# Designing a minibinder against the dUTPase of *Liquorilactobacillus*

The target is a dUTPase from *Liquorilactobacillus*, and the binder is a minibinder of 70 residues.

Target sequence: MQIKEMIDAARHFEGGVLVEGLAGEEKTAALYLELNNRLAILFSRAAAEKETAALLESYCDVLCAFFRVGNHQKWTYLMLLSDEQIEQLQHKWVSRSLAKLFMILQQQLNKSFFERQNRPFQHAWHLLLKFGLVELGFTPAQIEEEYFDKFRNEFNQPKY

Starting binder sequence: SSPRVEEAARRVADWLKANPNASGEEKAAFFRRVTAELGLDQELKNEVKDLLEDDPQVSTSVYQIGAYEL

In silico complex, binder last:
Amino acid sequence: MQIKEMIDAARHFEGGVLVEGLAGEEKTAALYLELNNRLAILFSRAAAEKETAALLESYCDVLCAFFRVGNHQKWTYLMLLSDEQIEQLQHKWVSRSLAKLFMILQQQLNKSFFERQNRPFQHAWHLLLKFGLVELGFTPAQIEEEYFDKFRNEFNQPKY
Amino acid sequence: SSPRVEEAARRVADWLKANPNASGEEKAAFFRRVTAELGLDQELKNEVKDLLEDDPQVSTSVYQIGAYEL
């Protein structure tokens, strides 16, 4: 999975929350809240059993928001996984409660924000990857194609 | 499930019920210790978590353990 290229693309993403003029904890909080908003949309679509295209779109919106937090905090070096590590996620425990899964995602992200800890951030990241690849059943190729398509569409938007 | 899986689930559930204020890190550390002592591979660890998920008193704690085990 081309995580490094996805991280680099997110540095130039202009479609999320505007943080220009924000500094310190205010900027950090705004980026975490954008990620929380995208996670809430993904939960709602998954709970409503929306079709693959709608789930994949929302999942990639979460990825972009996650990478923006990582870029801001300078924790993206912890987000890189080898192909072997991605493969190992396929064998990890599959939980049955969508709501409890998203509560733990939020808990770990909040812990990383309030305690300024990169380990809870990494736990949430690995949990999100497992959710997409194992529980939603997306392939790395499907995620990459959808993710990078966001940036192609941005350049093709009419200017009014 | 195997007798080792059943024993691991019992030990972890009993400990979680006795330690409701333990951190997610402490819960995961105890799970790792029990499953290592009983020689459980990843497949058997997953079965332990399945059994723990069925116990409503500890079900939320197993989600914390799951996050730390990734």
């Amino acid at each position: 999975m081309q995580i490094k290229e996805m991280i680099d693309a997110a540095r130039h993403f202009e479609g999320g929350v505007l943080v220009e003029g924000l500094a310190g904890e205010e900027k950090t909080a705004a980026l975490y809240l954008e990620l929380n908003n995208r996670l809430a949309i993904l939960f709602s679509r998954a709970a409503a059993e929306k079709e693959t295209a709608a789930l994949l779109e929302s999942y990639c919106d979460v990825l972009c928001a996650f990478f923006r937090v990582g870029n801001h905090q300078k924790w993206t070096y912890l987000m890189l996984l080898s192909d072997e590590q991605i493969e190992q996620l396929q064998h990890k425990w599959v939980s049955r409660s969508l709501a409890k899964l998203f509560m733990i995602l939020q808990q770990q992200l909040n812990k990383s924000f309030f305690e300024r800890q990169n380990r809870p951030f990494q736990h949430a990241w690995h949990l999100l990857l497992k959710f997409g690849l194992v529980e939603l059943g997306f392939t790395p190729a499907q995620i990459e194609e959808e993710y990078f398509d966001k940036f192609r569409n941005e350049f093709n938007q009419p200017k009014y | 499930s195997s007798p080792r899986v059943e024993e691991a689930a019992r030990r972890v559930a009993d400990w979680l019920k006795a330690n409701p204020n333990a951190s997610g890190e402490e819960k995961a550390a105890f799970f790792r210790r029990v499953t290592a002592e009983l020689g459980l591979d990843q497949e058997l660890k997953n079965e332990v978590k399945d059994l723990l998920e069925d116990d409503p008193q500890v079900s939320t704690s197993v989600y914390q353990i799951g996050a730390y085990e990734l």

Every structure and every binding outcome described here was computed, and none was measured in the laboratory.

## The C-terminal end of the binder

Trial 1 is the mutation L to V at position 70, the last residue of the binder, in the loop after helix 4. Once this variant is considered, binding to the target is expected to increase relative to the running best, here the starting design. Binder L70 lies against target residues K92, H126, L127 and K130, and its backbone hydrogen-bonds H126. V70 keeps the contacts with H126, L127 and K130 but loses the one with K92 and the hydrogen bond. The listed contacts therefore do not explain the gain, although valine does preserve the nonpolar character of the position. V70 is carried forward.

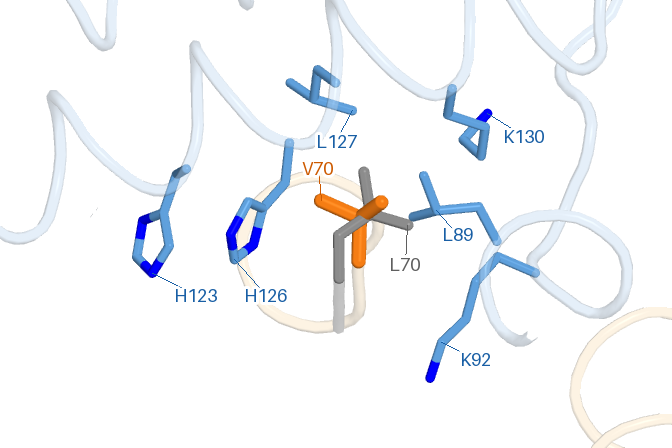
L70V on the binder, with the old side chain in gray, the new one in orange and target residues L89, K92, H123, H126, L127 and K130 in blue. The close-ups each come from a single predicted structure, whose polar contacts are dashed; the text follows the consensus of the predictions, so the two can differ.

Trial 2 is the mutation G to D at position 66, near the end of helix 4. For this variant, the predicted binding affinity improves. G66 has no side chain to offer and only grazes target residues W93 and L127. D66 rests against W93 and forms a salt bridge with K130. The likely reason is charge: an acidic side chain now faces a basic one. D66 joins V70 in the running best.

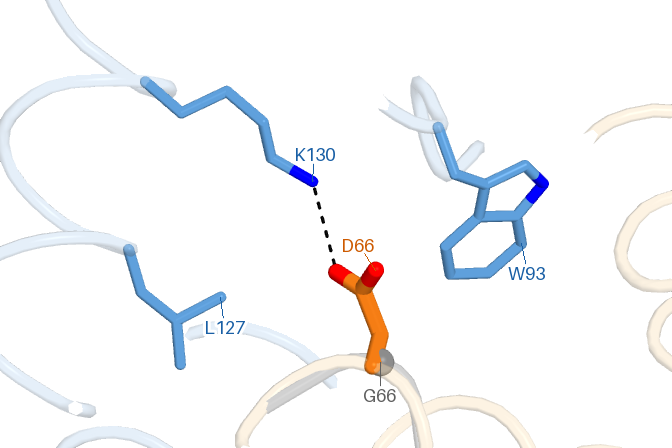
G66D on the binder, with target residues W93, L127 and K130.

## Around W93, K92 and K130

Trial 3 is the mutation D to A at position 50, in helix 3. Binding of the target by this binder after the change is predicted to deteriorate sharply. D50 hydrogen-bonds target W93, whereas A50 merely comes near W93 and R96. Nearby, binder K49 now sits close to target K92, which has the same charge, and Q42 loses its hydrogen bond to K92. The loss of a polar partner for W93 probably contributes. D50 stays in the running best.

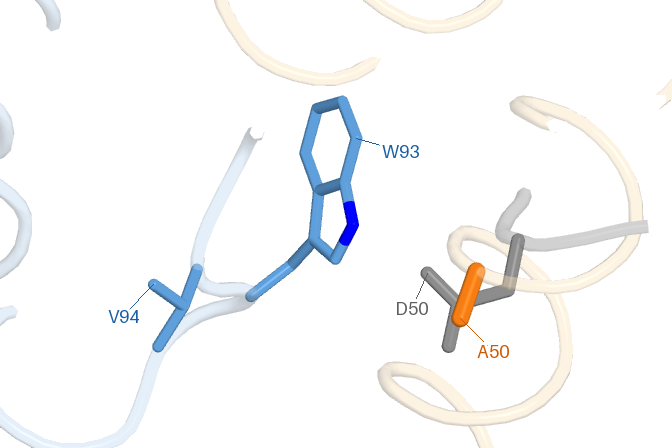
D50A on the binder, with target residues W93 and V94.

Trial 4 is the mutation D to L at position 66. The predicted change in binding is a decrease, plain rather than extreme. L66 still lies against target W93 and adds contact with L127, but the salt bridge between D66 and K130 is gone. Q42 also loses its hydrogen bond to K92. It seems that extra nonpolar contact does not repay the lost charge pairing. The running best keeps D66.

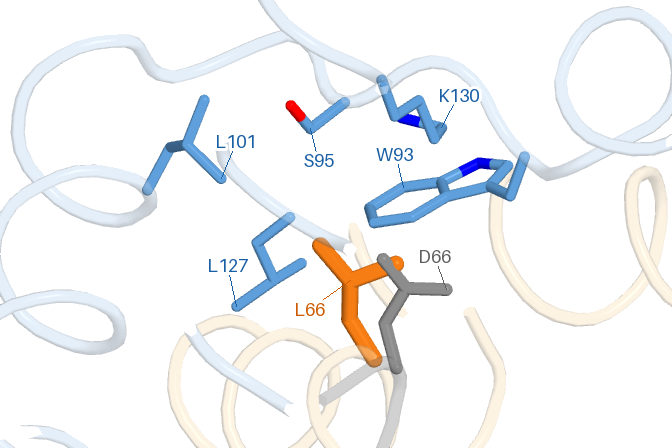
D66L on the binder, with target residues W93, S95, L101, L127 and K130.

Trial 5 combines three mutations: K to Y at position 49 in helix 3, T to I at position 60 in helix 4, and V to L at position 70. Once this triple variant is considered, binding is expected to stay about level with the running best. Y49 touches target W93, as K49 did. I60 gains contact with K100 and I104, which T60 hardly reached, and L70 regains a backbone hydrogen bond to H126. Against this, Q42 loses H91 and A67 loses Q108. Gains and losses may offset one another, but the trial cannot separate the three mutations. None is carried forward.

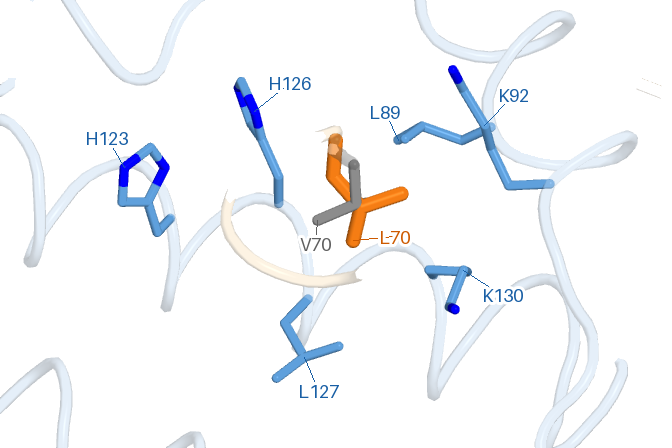
V70L, one of the three mutations in this variant, with target residues L89, K92, H123, H126, L127 and K130.

Trial 6 also combines three mutations: K to Y at position 49, D to A at position 50, and V to L at position 70. For this variant, the predicted binding affinity improves. Y49 again lies against target W93, and A50 gives up the hydrogen bond that D50 made there. L70 shifts to a nonpolar neighborhood of Q85, L89 and H126. D66 adds a salt bridge and a backbone hydrogen bond to K92, while Q42 loses its hydrogen bond to that residue.

D50A, so costly alone in trial 3, is thus tolerated in this company. One possible reason is that tyrosine at position 49 removes the positive charge that sat close to K92, though the trial does not isolate that effect. The running best now carries Y49, A50, D66 and L70.

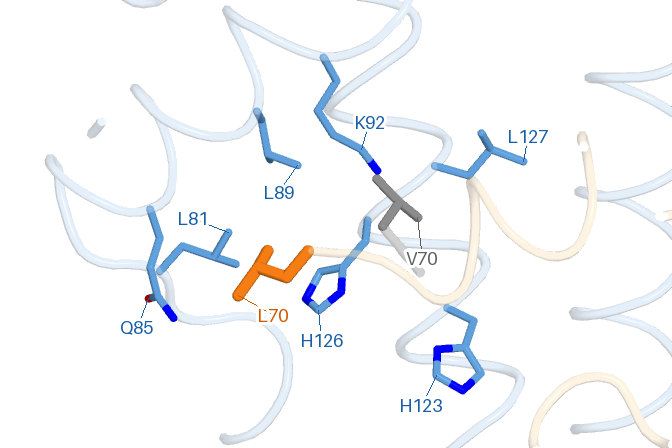
V70L, one of the three mutations in this variant, with target residues L81, Q85, L89, K92, H123, H126 and L127.

## The R96 loop and the tyrosine of helix 4

Trial 7 is the mutation E to W at position 53, in helix 3. Binding of the target after this change is predicted to deteriorate sharply. E53 forms a salt bridge with target R96, hydrogen-bonds that residue's backbone and touches W93. W53 lies against R96, S97 and K100 instead. A new salt bridge between binder E25 and target R119 does not rescue the variant. The simplest inference is that tryptophan, having no charge, cannot replace the ionic pairing with R96. E53 is kept.

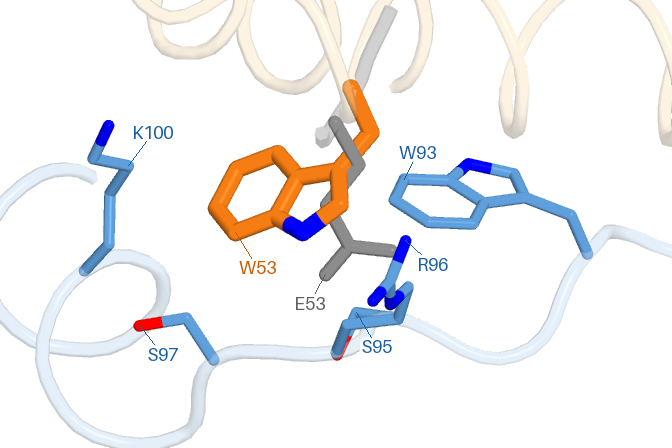
E53W on the binder, with target residues W93, S95, R96, S97 and K100.

Trial 8 is the mutation Y to D at position 63, in helix 4. The predicted change in binding is a large decrease. Y63 touches target W93, S95, S97, K100 and L101, and its side chain hydrogen-bonds the backbone of R96 and S97. D63 retains only a hydrogen bond to S95. E53 also loses its salt bridge and hydrogen bond to R96. Aspartate is probably too small to fill the space of the aromatic ring. Y63 stays.

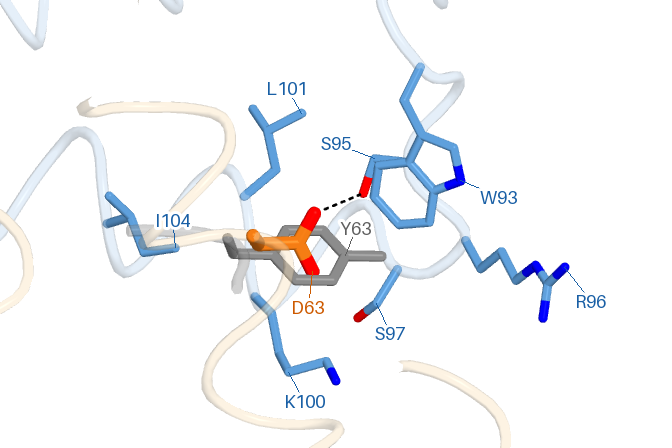
Y63D on the binder, with target residues W93, S95, R96, S97, K100, L101 and I104.

## From the last residue back to helix 4

Trial 9 is the mutation L to Q at position 70. Once this variant is considered, binding is expected to decrease greatly relative to the running best. L70 lies against target Q85, L89 and H126, but Q70 does little more than approach K92. Q42 also loses H91, and D66 loses its backbone hydrogen bond to K92. A polar side chain is probably a poor substitute for leucine beside L89. The running best keeps L70.

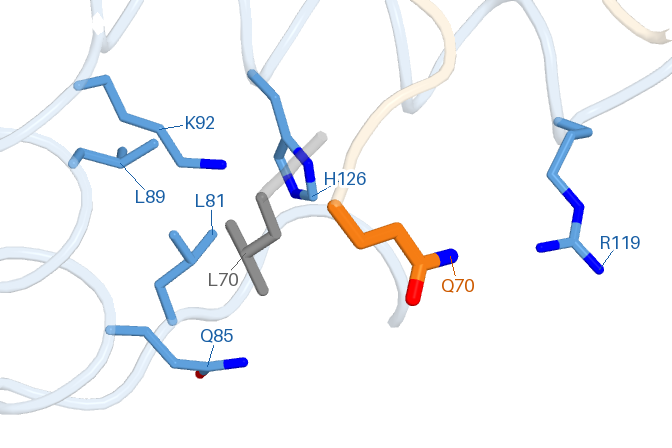
L70Q on the binder, with target residues L81, Q85, L89, K92, R119 and H126.

Trial 10 combines L to R at position 51 in helix 3, D to I at position 66, and L to D at position 70. For this variant, the predicted binding affinity declines sharply. Position 51 has no steady target contact before or after. I66 keeps W93 but loses the salt bridges that D66 makes with K92 and K130. D70 gains a salt bridge with K92 and a backbone hydrogen bond to H126, yet gives up Q85 and L89. The blame cannot be divided among the three mutations, and all are dropped.

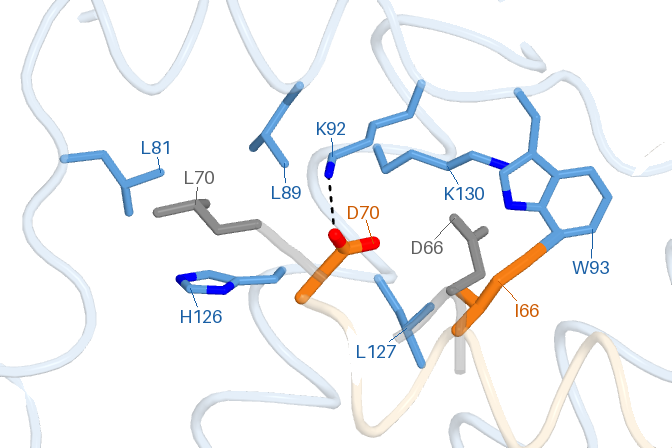
L70D and D66I on the binder, with target residues L81, L89, K92, W93, H126, L127 and K130.

Trial 11 is the mutation E to Y at position 53. Binding of the target after this change is predicted to deteriorate sharply. The variant's placement on the target is too uncertain for its new contacts to be read. What can be said is that tyrosine, like the tryptophan of trial 7, lacks the negative charge with which E53 pairs with R96. E53 remains.

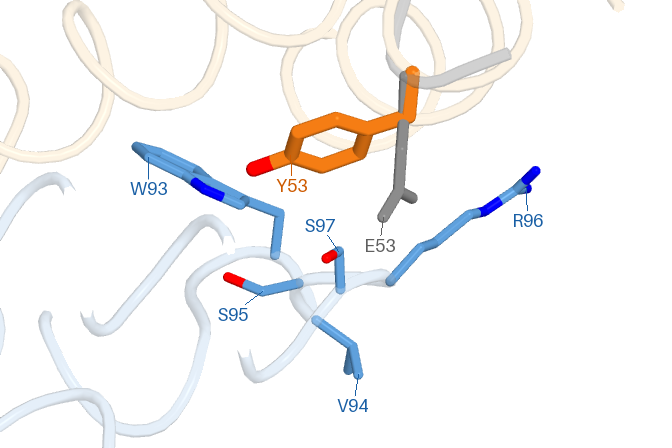
E53Y on the binder, with target residues W93, V94, S95, R96 and S97.

Trial 12 combines Q to R at position 64, D to I at position 66, and Y to L at position 68, all in helix 4. The predicted change in binding is a large decrease. R64 gains contact with target I104. I66 again loses the salt bridges to K92 and K130, and L68 keeps H123 but loses both the contact and the hydrogen bond that Y68 makes with Q108. E53 and V62 also lose W93. The separate contributions remain unresolved, and the running best is unchanged.

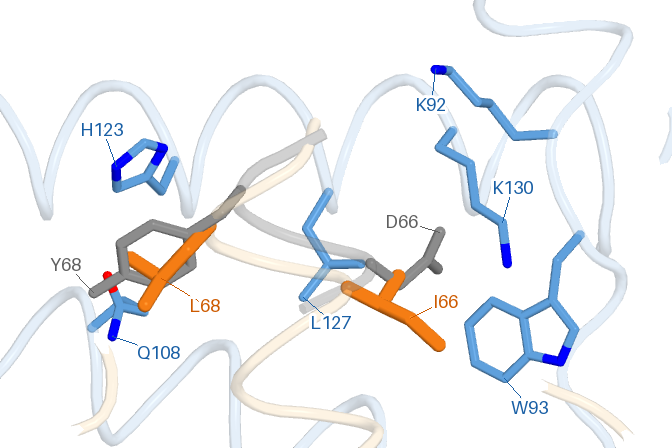
D66I and Y68L on the binder, with target residues K92, W93, Q108, H123, L127 and K130.

Trial 13 is the mutation E to L at position 69, in the loop beside the last residue. Once this variant is considered, binding is expected to decrease relative to the running best, though not drastically. E69 hydrogen-bonds target K92 through its backbone, and that bond disappears. L69 only skims L89. Since the lost bond did not involve the side chain, the contacts give no clear account of why leucine disfavors it. E69 is retained.

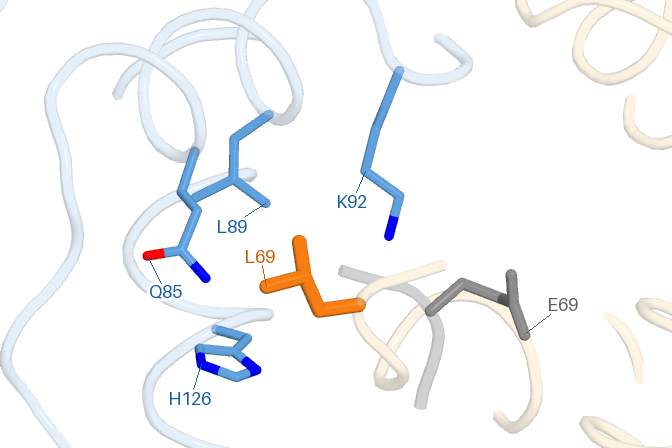
E69L on the binder, with target residues Q85, L89, K92 and H126.

Trial 14 is the mutation Y to L at position 63. For this variant, the predicted binding affinity declines sharply. L63 still touches target W93, S97 and K100, but it loses S95, L101 and the hydrogen bonds to the backbone of R96 and S97. E53 gains hydrogen bonds to S95 and S97, without evident compensation. Leucine is nonpolar and cannot make the hydrogen bonds of tyrosine, which probably matters here. Y63 stays.

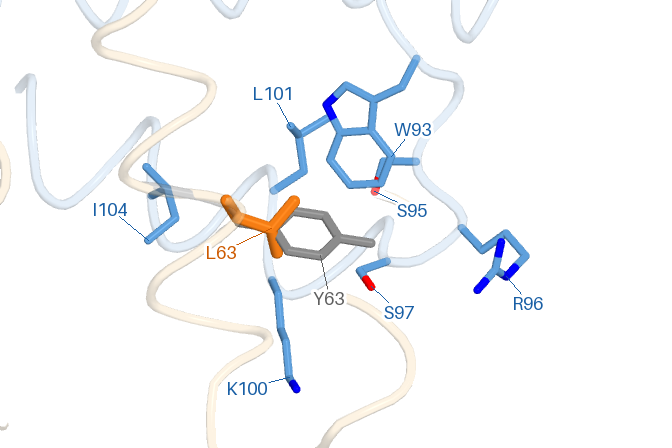
Y63L on the binder, with target residues W93, S95, R96, S97, K100, L101 and I104.

Trial 15 combines D to V at position 54 in helix 3 with Q to P at position 64 and Y to K at position 68 in helix 4. Binding of the target after these changes is predicted to deteriorate sharply. No reliable placement of the variant emerges, so its contacts cannot be compared. In the running best, D54 forms a salt bridge with target R96, and Y68 contacts Q108 and H123. Proline often disrupts helices, but this trial cannot show which mutation does the damage. None is carried forward.

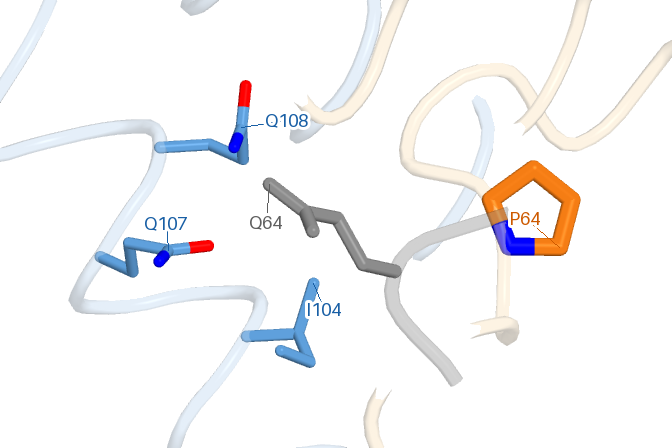
Q64P, with the variant laid onto the earlier design's pose, and target residues I104, Q107 and Q108.

Trial 16 is the mutation D to I at position 66, now on its own. The predicted change in binding is a large decrease. I66 keeps target W93 but loses the salt bridges to K92 and K130 and the backbone hydrogen bond to K92. It also removes the like charge that D66 places near E135, which brings no visible benefit. Q42 gains K92, while E53 and V62 lose W93. The lost charge pairing is the likeliest reason. D66 remains.

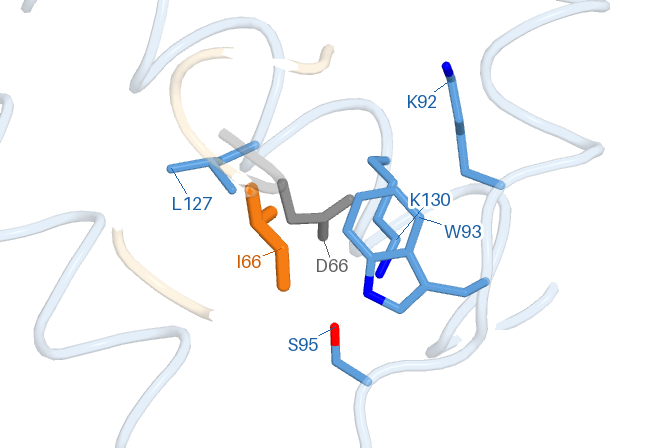
D66I on the binder, with target residues K92, W93, S95, L127 and K130.

## The complete interface

The best design overall is the one from trial 6. It differs from the start by K49Y, D50A and G66D, with position 70 back to its original leucine, and its predicted binding is far better than that of the start.

Final binder sequence: SSPRVEEAARRVADWLKANPNASGEEKAAFFRRVTAELGLDQELKNEVYALLEDDPQVSTSVYQIDAYEL

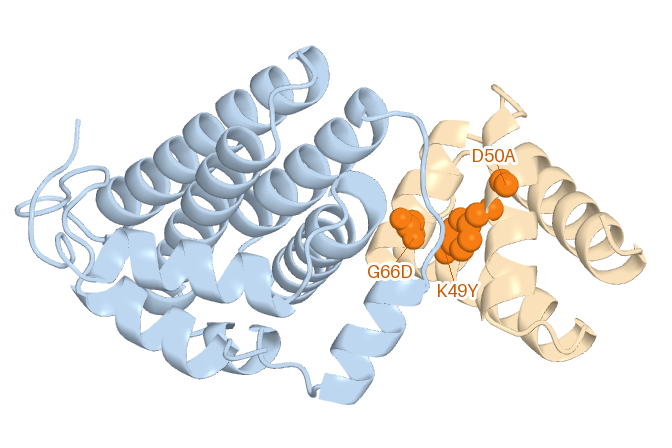
The whole final complex, with the target in pale blue, the binder in pale orange and the side chains that differ from the start as orange spheres.

## What this target wants from a binder

The predictions favor an acidic residue at position 66, facing target K92 and K130. Aspartate improves on glycine, while leucine and isoleucine each fall short when tested alone. Position 53 likewise favors glutamate, which pairs with R96; neither large aromatic residue tried there is an adequate replacement.

Position 63 favors tyrosine, which combines a broad ring with hydrogen bonding at the R96–S97 backbone. Aspartate and leucine each supply only part of that, and both are predicted to be much worse.

Position 70 favors a nonpolar side chain near L89 and H126. Valine improves on leucine in the starting design, yet leucine sits in the final one, so the choice between them appears to depend on context. Glutamine is strongly disfavored, and aspartate appears only in a poor combination. At position 69, glutamate is preferred to leucine, for reasons the contacts leave open.

Other lessons are less certain. Tyrosine at position 49 suits W93 and avoids a positive charge near K92, but it was never tested alone. Alanine at position 50 is harmful by itself and acceptable beside Y49 and L70. Y68 and D54 make sensible contacts, with Q108 and H123 and with R96 respectively, but were changed only in combinations.

In short, the predictions favor acidic side chains opposite the target's lysines and arginine, tyrosine against the W93–L101 stretch, and a nonpolar residue at the binder's end. They advise against trading those charges for greasy or aromatic bulk, and against judging a mutation such as D50A apart from its neighbors.